A binder for this site on a bacterial ester cyclase has to satisfy two kinds of chemistry at once. Exposed aromatic and aliphatic side chains offer surface to bury, but they lie among charged residues and backbone groups that need polar partners once water is displaced. The effects described here, structures and outcomes alike, come from computational prediction and may not hold for real binding.

The target sequence is: MTNQESNKNLIRHWLANGNNGFSAGFKDYISLDFVGHSRDGVIDFHELQRLELAFVEAFPDSHYSVEDLIAENDRVVLRVTTRGTHRKEFHGIAPTNRKVEFTGIVIYRIQDGKIVECWDEINFAHLWKQITE

The starting design, a 69-residue helical minibinder, is: MSREEYERQFERAYRKFKKDHPKLAPIFLRLFKKDPDAALELARRLFPKNRRSFFTVMSMYFLYKAIMQ

Computed backbone of the complex, before any changes:
Amino acid sequence: MTNQESNKNLIRHWLANGNNGFSAGFKDYISLDFVGHSRDGVIDFHELQRLELAFVEAFPDSHYSVEDLIAENDRVVLRVTTRGTHRKEFHGIAPTNRKVEFTGIVIYRIQDGKIVECWDEINFAHLWKQITE
Amino acid sequence: MSREEYERQFERAYRKFKKDHPKLAPIFLRLFKKDPDAALELARRLFPKNRRSFFTVMSMYFLYKAIMQ
Repeated sequence: MTNQESNKNLIRHWLANGNNGFSAGFKDYISLDFVGHSRDGVIDFHELQRLELAFVEAFPDSHYSVEDLIAENDRVVLRVTTRGTHRKEFHGIAPTNRKVEFTGIVIYRIQDGKIVECWDEINFAHLWKQITE
Repeated sequence: MSREEYERQFERAYRKFKKDHPKLAPIFLRLFKKDPDAALELARRLFPKNRRSFFTVMSMYFLYKAIMQ
């Protein structure tokens, strides 16, 4: 298996863990030195963990669908569609029981079999509109 | 959802934000009434490492916009 194929498989397994509510935890997938970038700032391993757990708690049927995976060198590009039903409080919004669907693109940098860095463009505005409109 | 329901939801999100940021919360509330886009942008600048707090302000933003529609 090539290094690029191994890196793509790590991302597939990371999303599969997410589709199982992150029951396998974070440490086998995410480096403790993790840095996540977005337009909204820079987060570490602990903030990532808190955000991901908050999402799956509020949307217990959440599902991450891999639309594309492209690997080059130590990078993997993921195009993802996220779906779920809003069953519990989410960042101050009471449960609406609405179904949501939103998309994103994430670039992962992988080192020693773990995600060490990412850059995300996720349409969170679309998520919030669906649970507030 | 009725305007009253949106107002209750906004108050819930505000109380969550105020619990973590009691001194900033009234400043944000005044800014929301003046310019909600500026309130969201201020949160982005103030909470670059605390995305949970930014997301709480995002909740306030979308709820406020719904109230004003």

## Trial 1: A13M and F55L

With A13M and F55L, the binder is predicted to bind far more weakly than the starting design. Its A13, in helix 1, lies against target G92, while its F55, in helix 4, nestles among target L51, H91, F124 and W128. The variant cannot be placed reliably. Methionine may crowd the loop, or leucine may underfill the aromatic pocket.

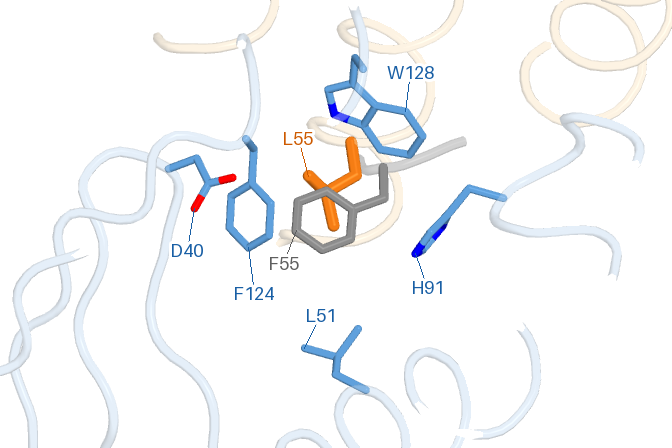
F55L near target L51, H91, F124 and W128, with the old side chain gray, the new one orange and target residues blue. In every panel, a dashed line is a polar contact in that particular model; the text follows the consensus of the predictions, so the two can differ.

## Trial 2: R44W and F54Y

R44W with F54Y is predicted to weaken binding greatly. In helix 3, binder R44 forms a salt bridge with target D40, despite the like charge of target R39 nearby, and binder F54 also touches D40. Tryptophan cannot keep that bridge, but with both residues changed and no dependable pose, the cause stays open.

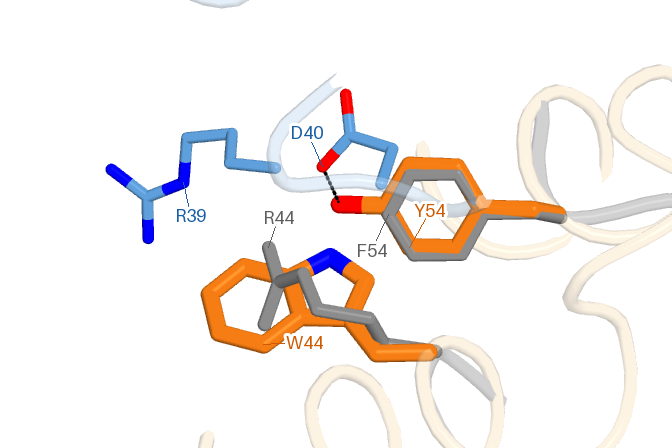
R44W and F54Y beside target R39 and D40.

## Trial 3: R51F

Predicted affinity is much lower with R51F. This helix 4 arginine hydrogen-bonds to target S38 and the G41 backbone and pairs with target D120. Phenylalanine keeps the contacts with target I43 and L51 but loses those polar links, and binder R52 loses its salt bridge to target E47. Hydrophobic bulk alone seems insufficient here.

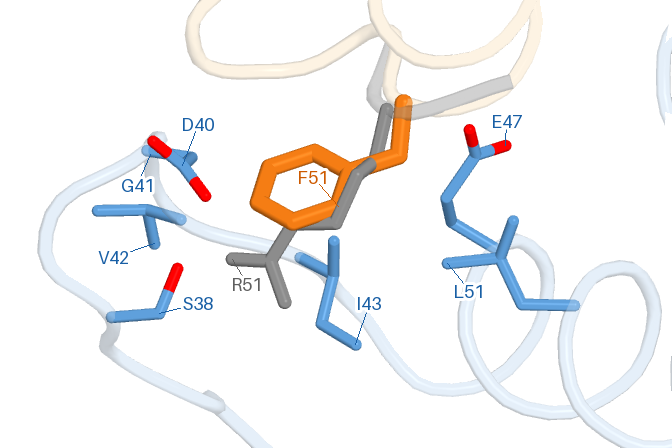
R51F among target S38, G41, I43, E47 and L51.

## Trial 4: Y6F and T56I

The Y6F and T56I variant underperforms badly in silico. Binder Y6 hydrogen-bonds to the backbone of target T132, while binder T56 only grazes target H91. Phenylalanine lacks the hydroxyl for that bond, a plausible cost, but the pose is uncertain and T56I may contribute.

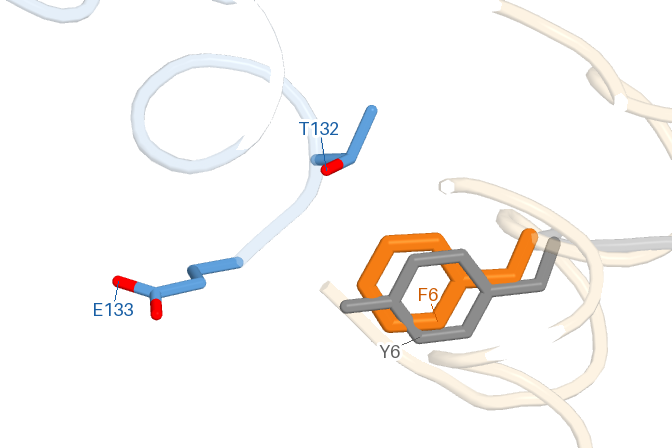
Y6F beside target T132 and E133.

## Trial 5: R51V and M58I

Together, R51V and M58I are predicted to be very harmful. Valine cannot supply the binder arginine's polar links, and branched isoleucine may fit poorly where binder M58 meets target W128. No credible complex emerges, and the two effects cannot be separated.

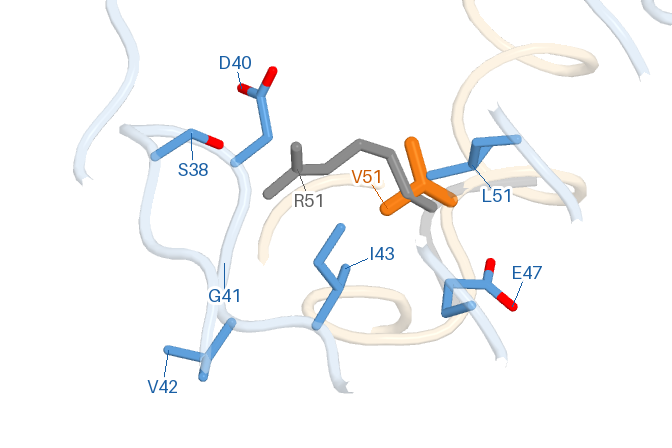
R51V, overlaid on the earlier design's pose, near target S38, I43, E47 and L51.

## Trial 6: F47H

F47H is predicted to bind much more weakly. This binder loop residue only brushes target D40, and histidine makes no lasting contact. Elsewhere, binder A13 leaves target G92, binder R51 loses its bond to target G41, and binder M58 gains target A125. These shifts hardly explain so large an effect; the phenylalanine may support the binder's own fold.

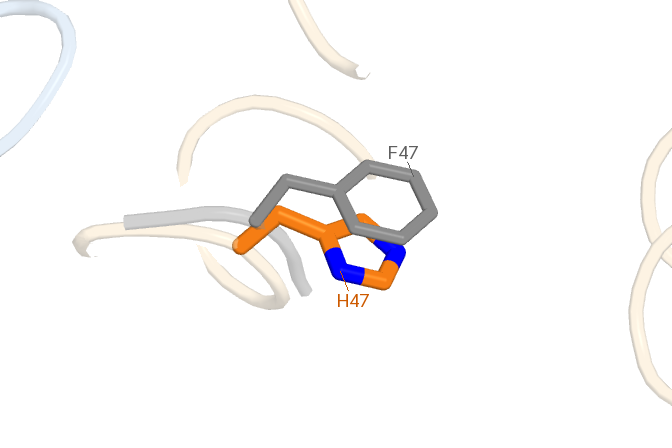
F47H, with no target residue close enough to draw.

## Trial 7: R52A

R52A is predicted to strengthen binding and becomes the current lead. Binder R52, in helix 4, forms a salt bridge with target E47 but also presses against positively charged target R50. Alanine gives up the side-chain contacts and keeps the backbone hydrogen bond to E47, while binder R12 gains a salt bridge to target E89 and contact with A94. Relief of repulsion may outweigh the lost ion pair.

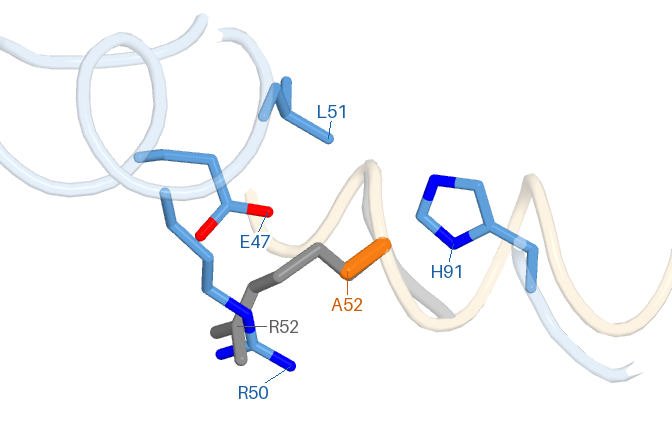
R52A near target E47, R50, L51 and H91.

## Trial 8: M58E

Added to the current lead, M58E lowers predicted affinity sharply. Binder M58 rests against the indole of target W128, and the glutamate variant has no trustworthy pose. Burying a carboxylate against this nonpolar surface would probably cost hydration with little in return.

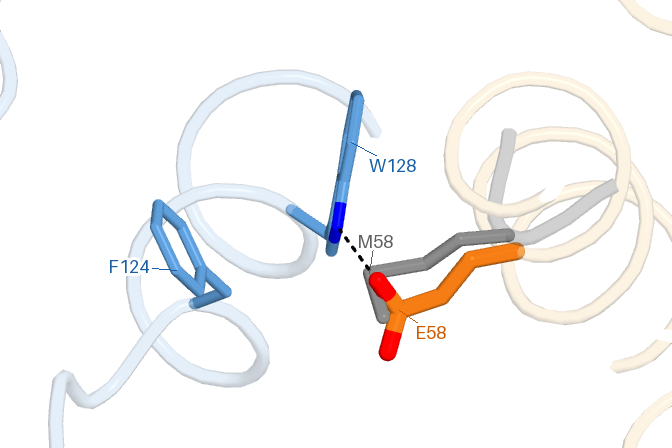
M58E beside target F124 and W128.

## Trial 9: F55I

F55I is predicted to weaken binding severely, leaving the binder's placement uncertain. Isoleucine is still hydrophobic, but it is smaller and branches near the backbone. The pocket of target L51, H91, F124 and W128 appears to need the reach and flat face of a ring.

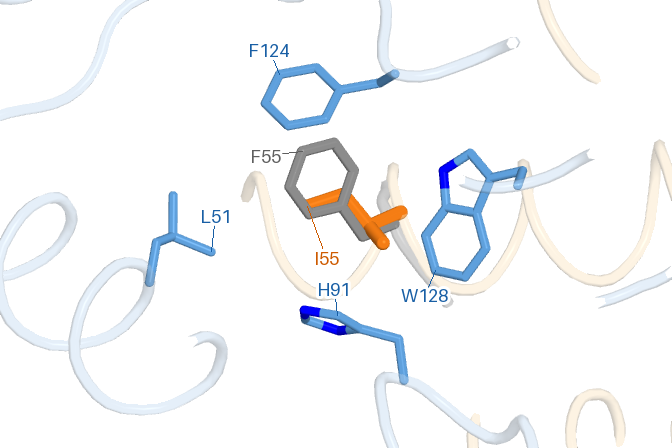
F55I among target L51, H91, F124 and W128.

## Trial 10: P48M

P48M underperforms the current lead in silico. This binder loop position keeps its backbone hydrogen bond to target V42, and methionine adds contact with target G41. The contacts do not explain the decline, though losing proline's rigidity may matter.

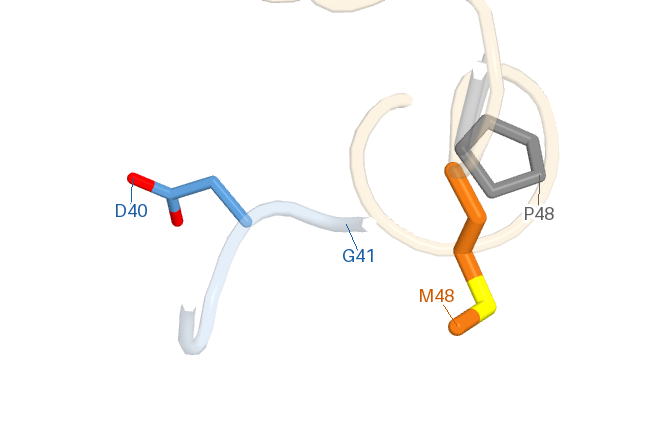
P48M near target D40 and G41.

## Trial 11: F55S

With F55S, predicted affinity falls far below that of the current lead. The complex is again poorly defined. Small, polar serine would leave the pocket beside target F124 and W128 largely empty, consistent with the other replacements of binder F55.

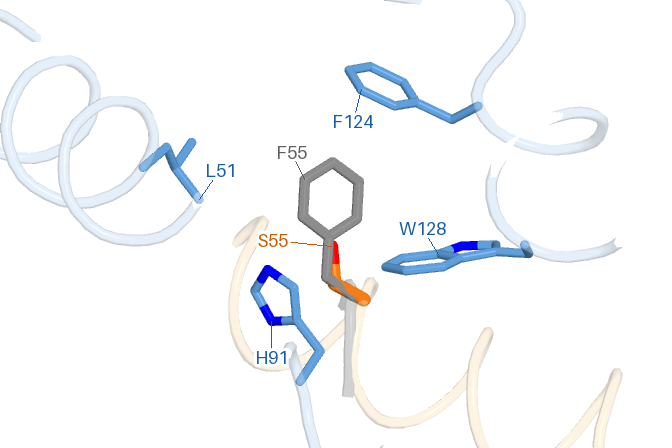
F55S facing target L51, H91, F124 and W128.

## Trial 12: F62Y and A66R

The F62Y and A66R variant is predicted to bind more tightly and becomes the current lead, retaining R52A. Both mutations lie late in helix 4. Tyrosine keeps the phenylalanine's contacts with target A125, W128, K129 and T132. Where alanine scarcely reached T132, arginine hydrogen-bonds to its backbone and lies along target E133, whose acidity may suit it. Binder M58 also gains contact with target F124. Neither mutation can take sole credit.

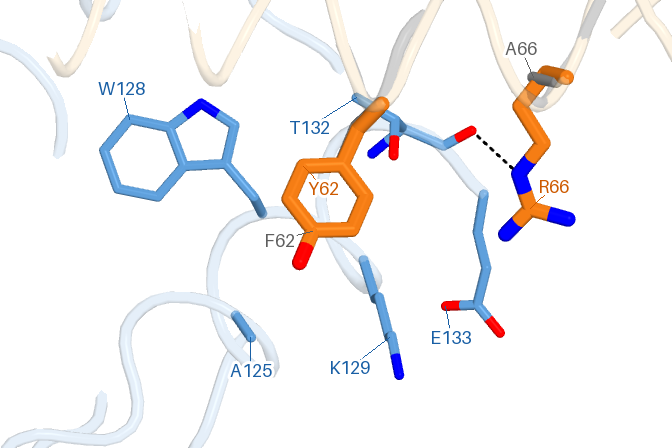
F62Y and A66R beside target A125, W128, K129, T132 and E133.

## Trial 13: L46G and P48R

L46G with P48R is predicted to be roughly neutral, so the current lead stays. Binder position 46, in helix 3, has no persistent target contact with either residue. The new arginine touches target G41 and preserves the backbone bond to V42. Binder R12 loses contact with target A94, and binder N50 loses its hydrogen bond to target R50, so gains and losses may cancel.

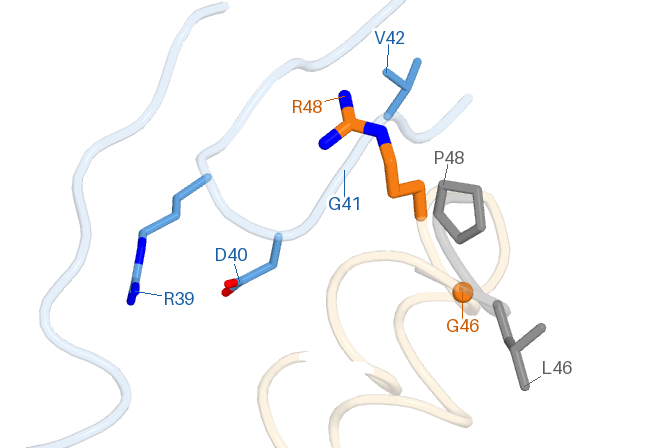
P48R and L46G with target R39, D40, G41 and V42.

## Trial 14: A52R and R66A

Reverting A52R and R66A together is predicted to weaken binding. Binder R52 regains its salt bridge to target E47, along with its close approach to target R50, which loses its bond to binder N50. Alanine at 66 gives up the T132 hydrogen bond and E133 contact. Y62 alone therefore does not sustain the lead's predicted affinity, though either reversion could be responsible.

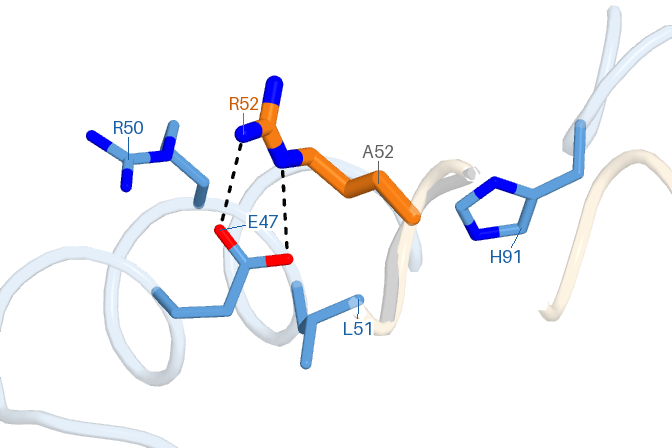
A52R near target E47, R50, L51 and H91.

## Trial 15: A13V

A13V is predicted to be harmless but offers no clear gain, and is not kept. Valine still meets target G92, which binder K16 now touches too, while binder Q9 loses its hydrogen bond to the target A94 backbone. There seems to be room for slightly more bulk.

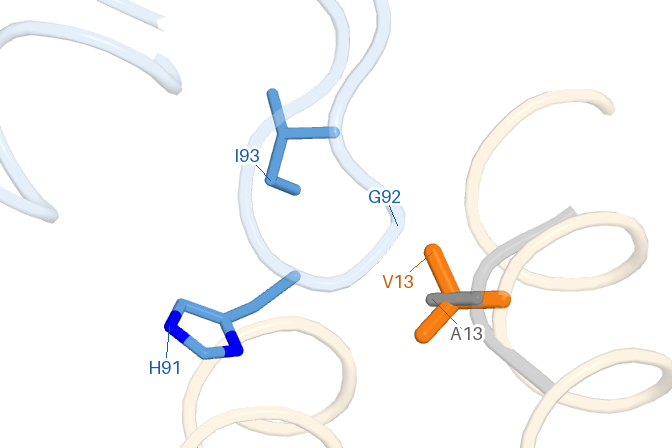
A13V against target H91, G92 and I93.

## Trial 16: A13V and N50L

Combining A13V with N50L gives much lower predicted affinity and no reliable pose. Since A13V alone is tolerated, suspicion falls on N50L. Leucine cannot make this binder loop residue's hydrogen bond to target R50. However, trial 13 loses that bond without a net penalty, so asparagine may also help shape the loop.

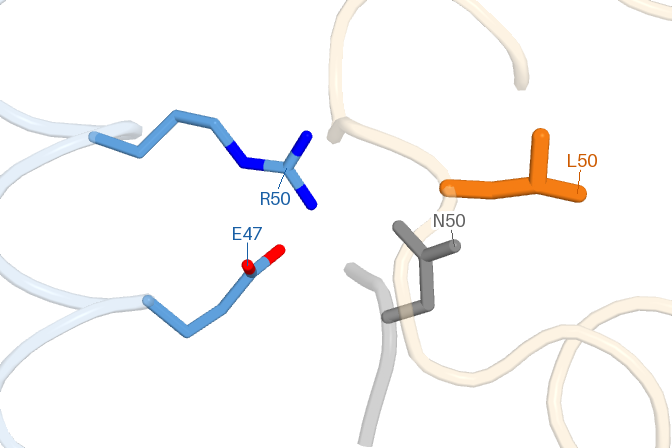
N50L, overlaid on the earlier design's pose, near target E47 and R50.

## Trial 17: L46G

On its own, L46G is predicted to be very harmful. Neither residue holds a target contact, and binder R12 parting from target A94 explains little, since that also happens in trial 13. Glycine may destabilize helix 3, with P48R somehow compensating in the earlier pair.

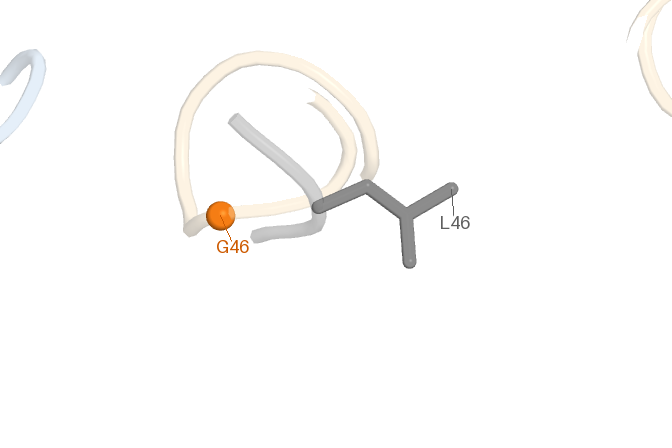
L46G, with no target residue near enough to show.

## What the target wants

The best design overall comes from trial 12. It carries R52A, F62Y and A66R, has a confidently modelled interface, and outperforms the starting design in silico.

Its sequence is: MSREEYERQFERAYRKFKKDHPKLAPIFLRLFKKDPDAALELARRLFPKNRASFFTVMSMYYLYKRIMQ

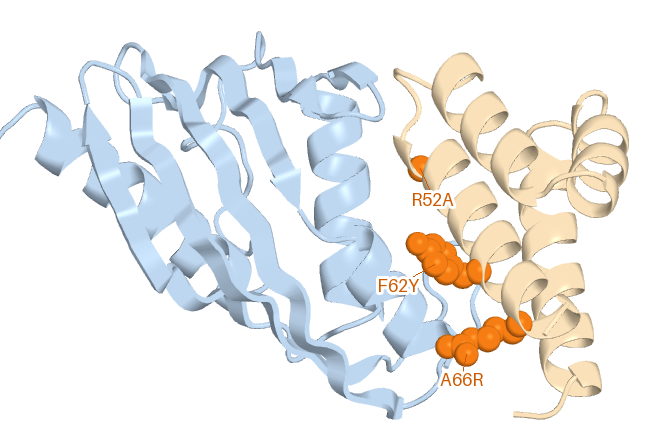
The final complex, with the target pale blue, the binder pale orange and side chains changed from the start as orange spheres.

The predictions favor an interface carried by binder helix 4. Position 55 wants phenylalanine among target L51, H91, F124 and W128, flanked by nonpolar methionine at 58 and an aromatic ring at 62. Position 51 wants arginine, reaching target S38 and D120. A small, neutral residue at 52 suits the neighborhood of target R50, and arginine at 66, tested alongside Y62, extends the interface to target T132 and E133. At the edges, the models support keeping binder Y6, R44 and N50, though each was changed only in a pair, and alanine or valine at 13.

The predictions disfavor shrinking binder F55, putting an acid against target W128, replacing binder R51 with a hydrophobic residue, or crowding target R50 with positive charge. They also argue for caution at binder L46, F47 and P48, where side chains with little or no target contact can still matter.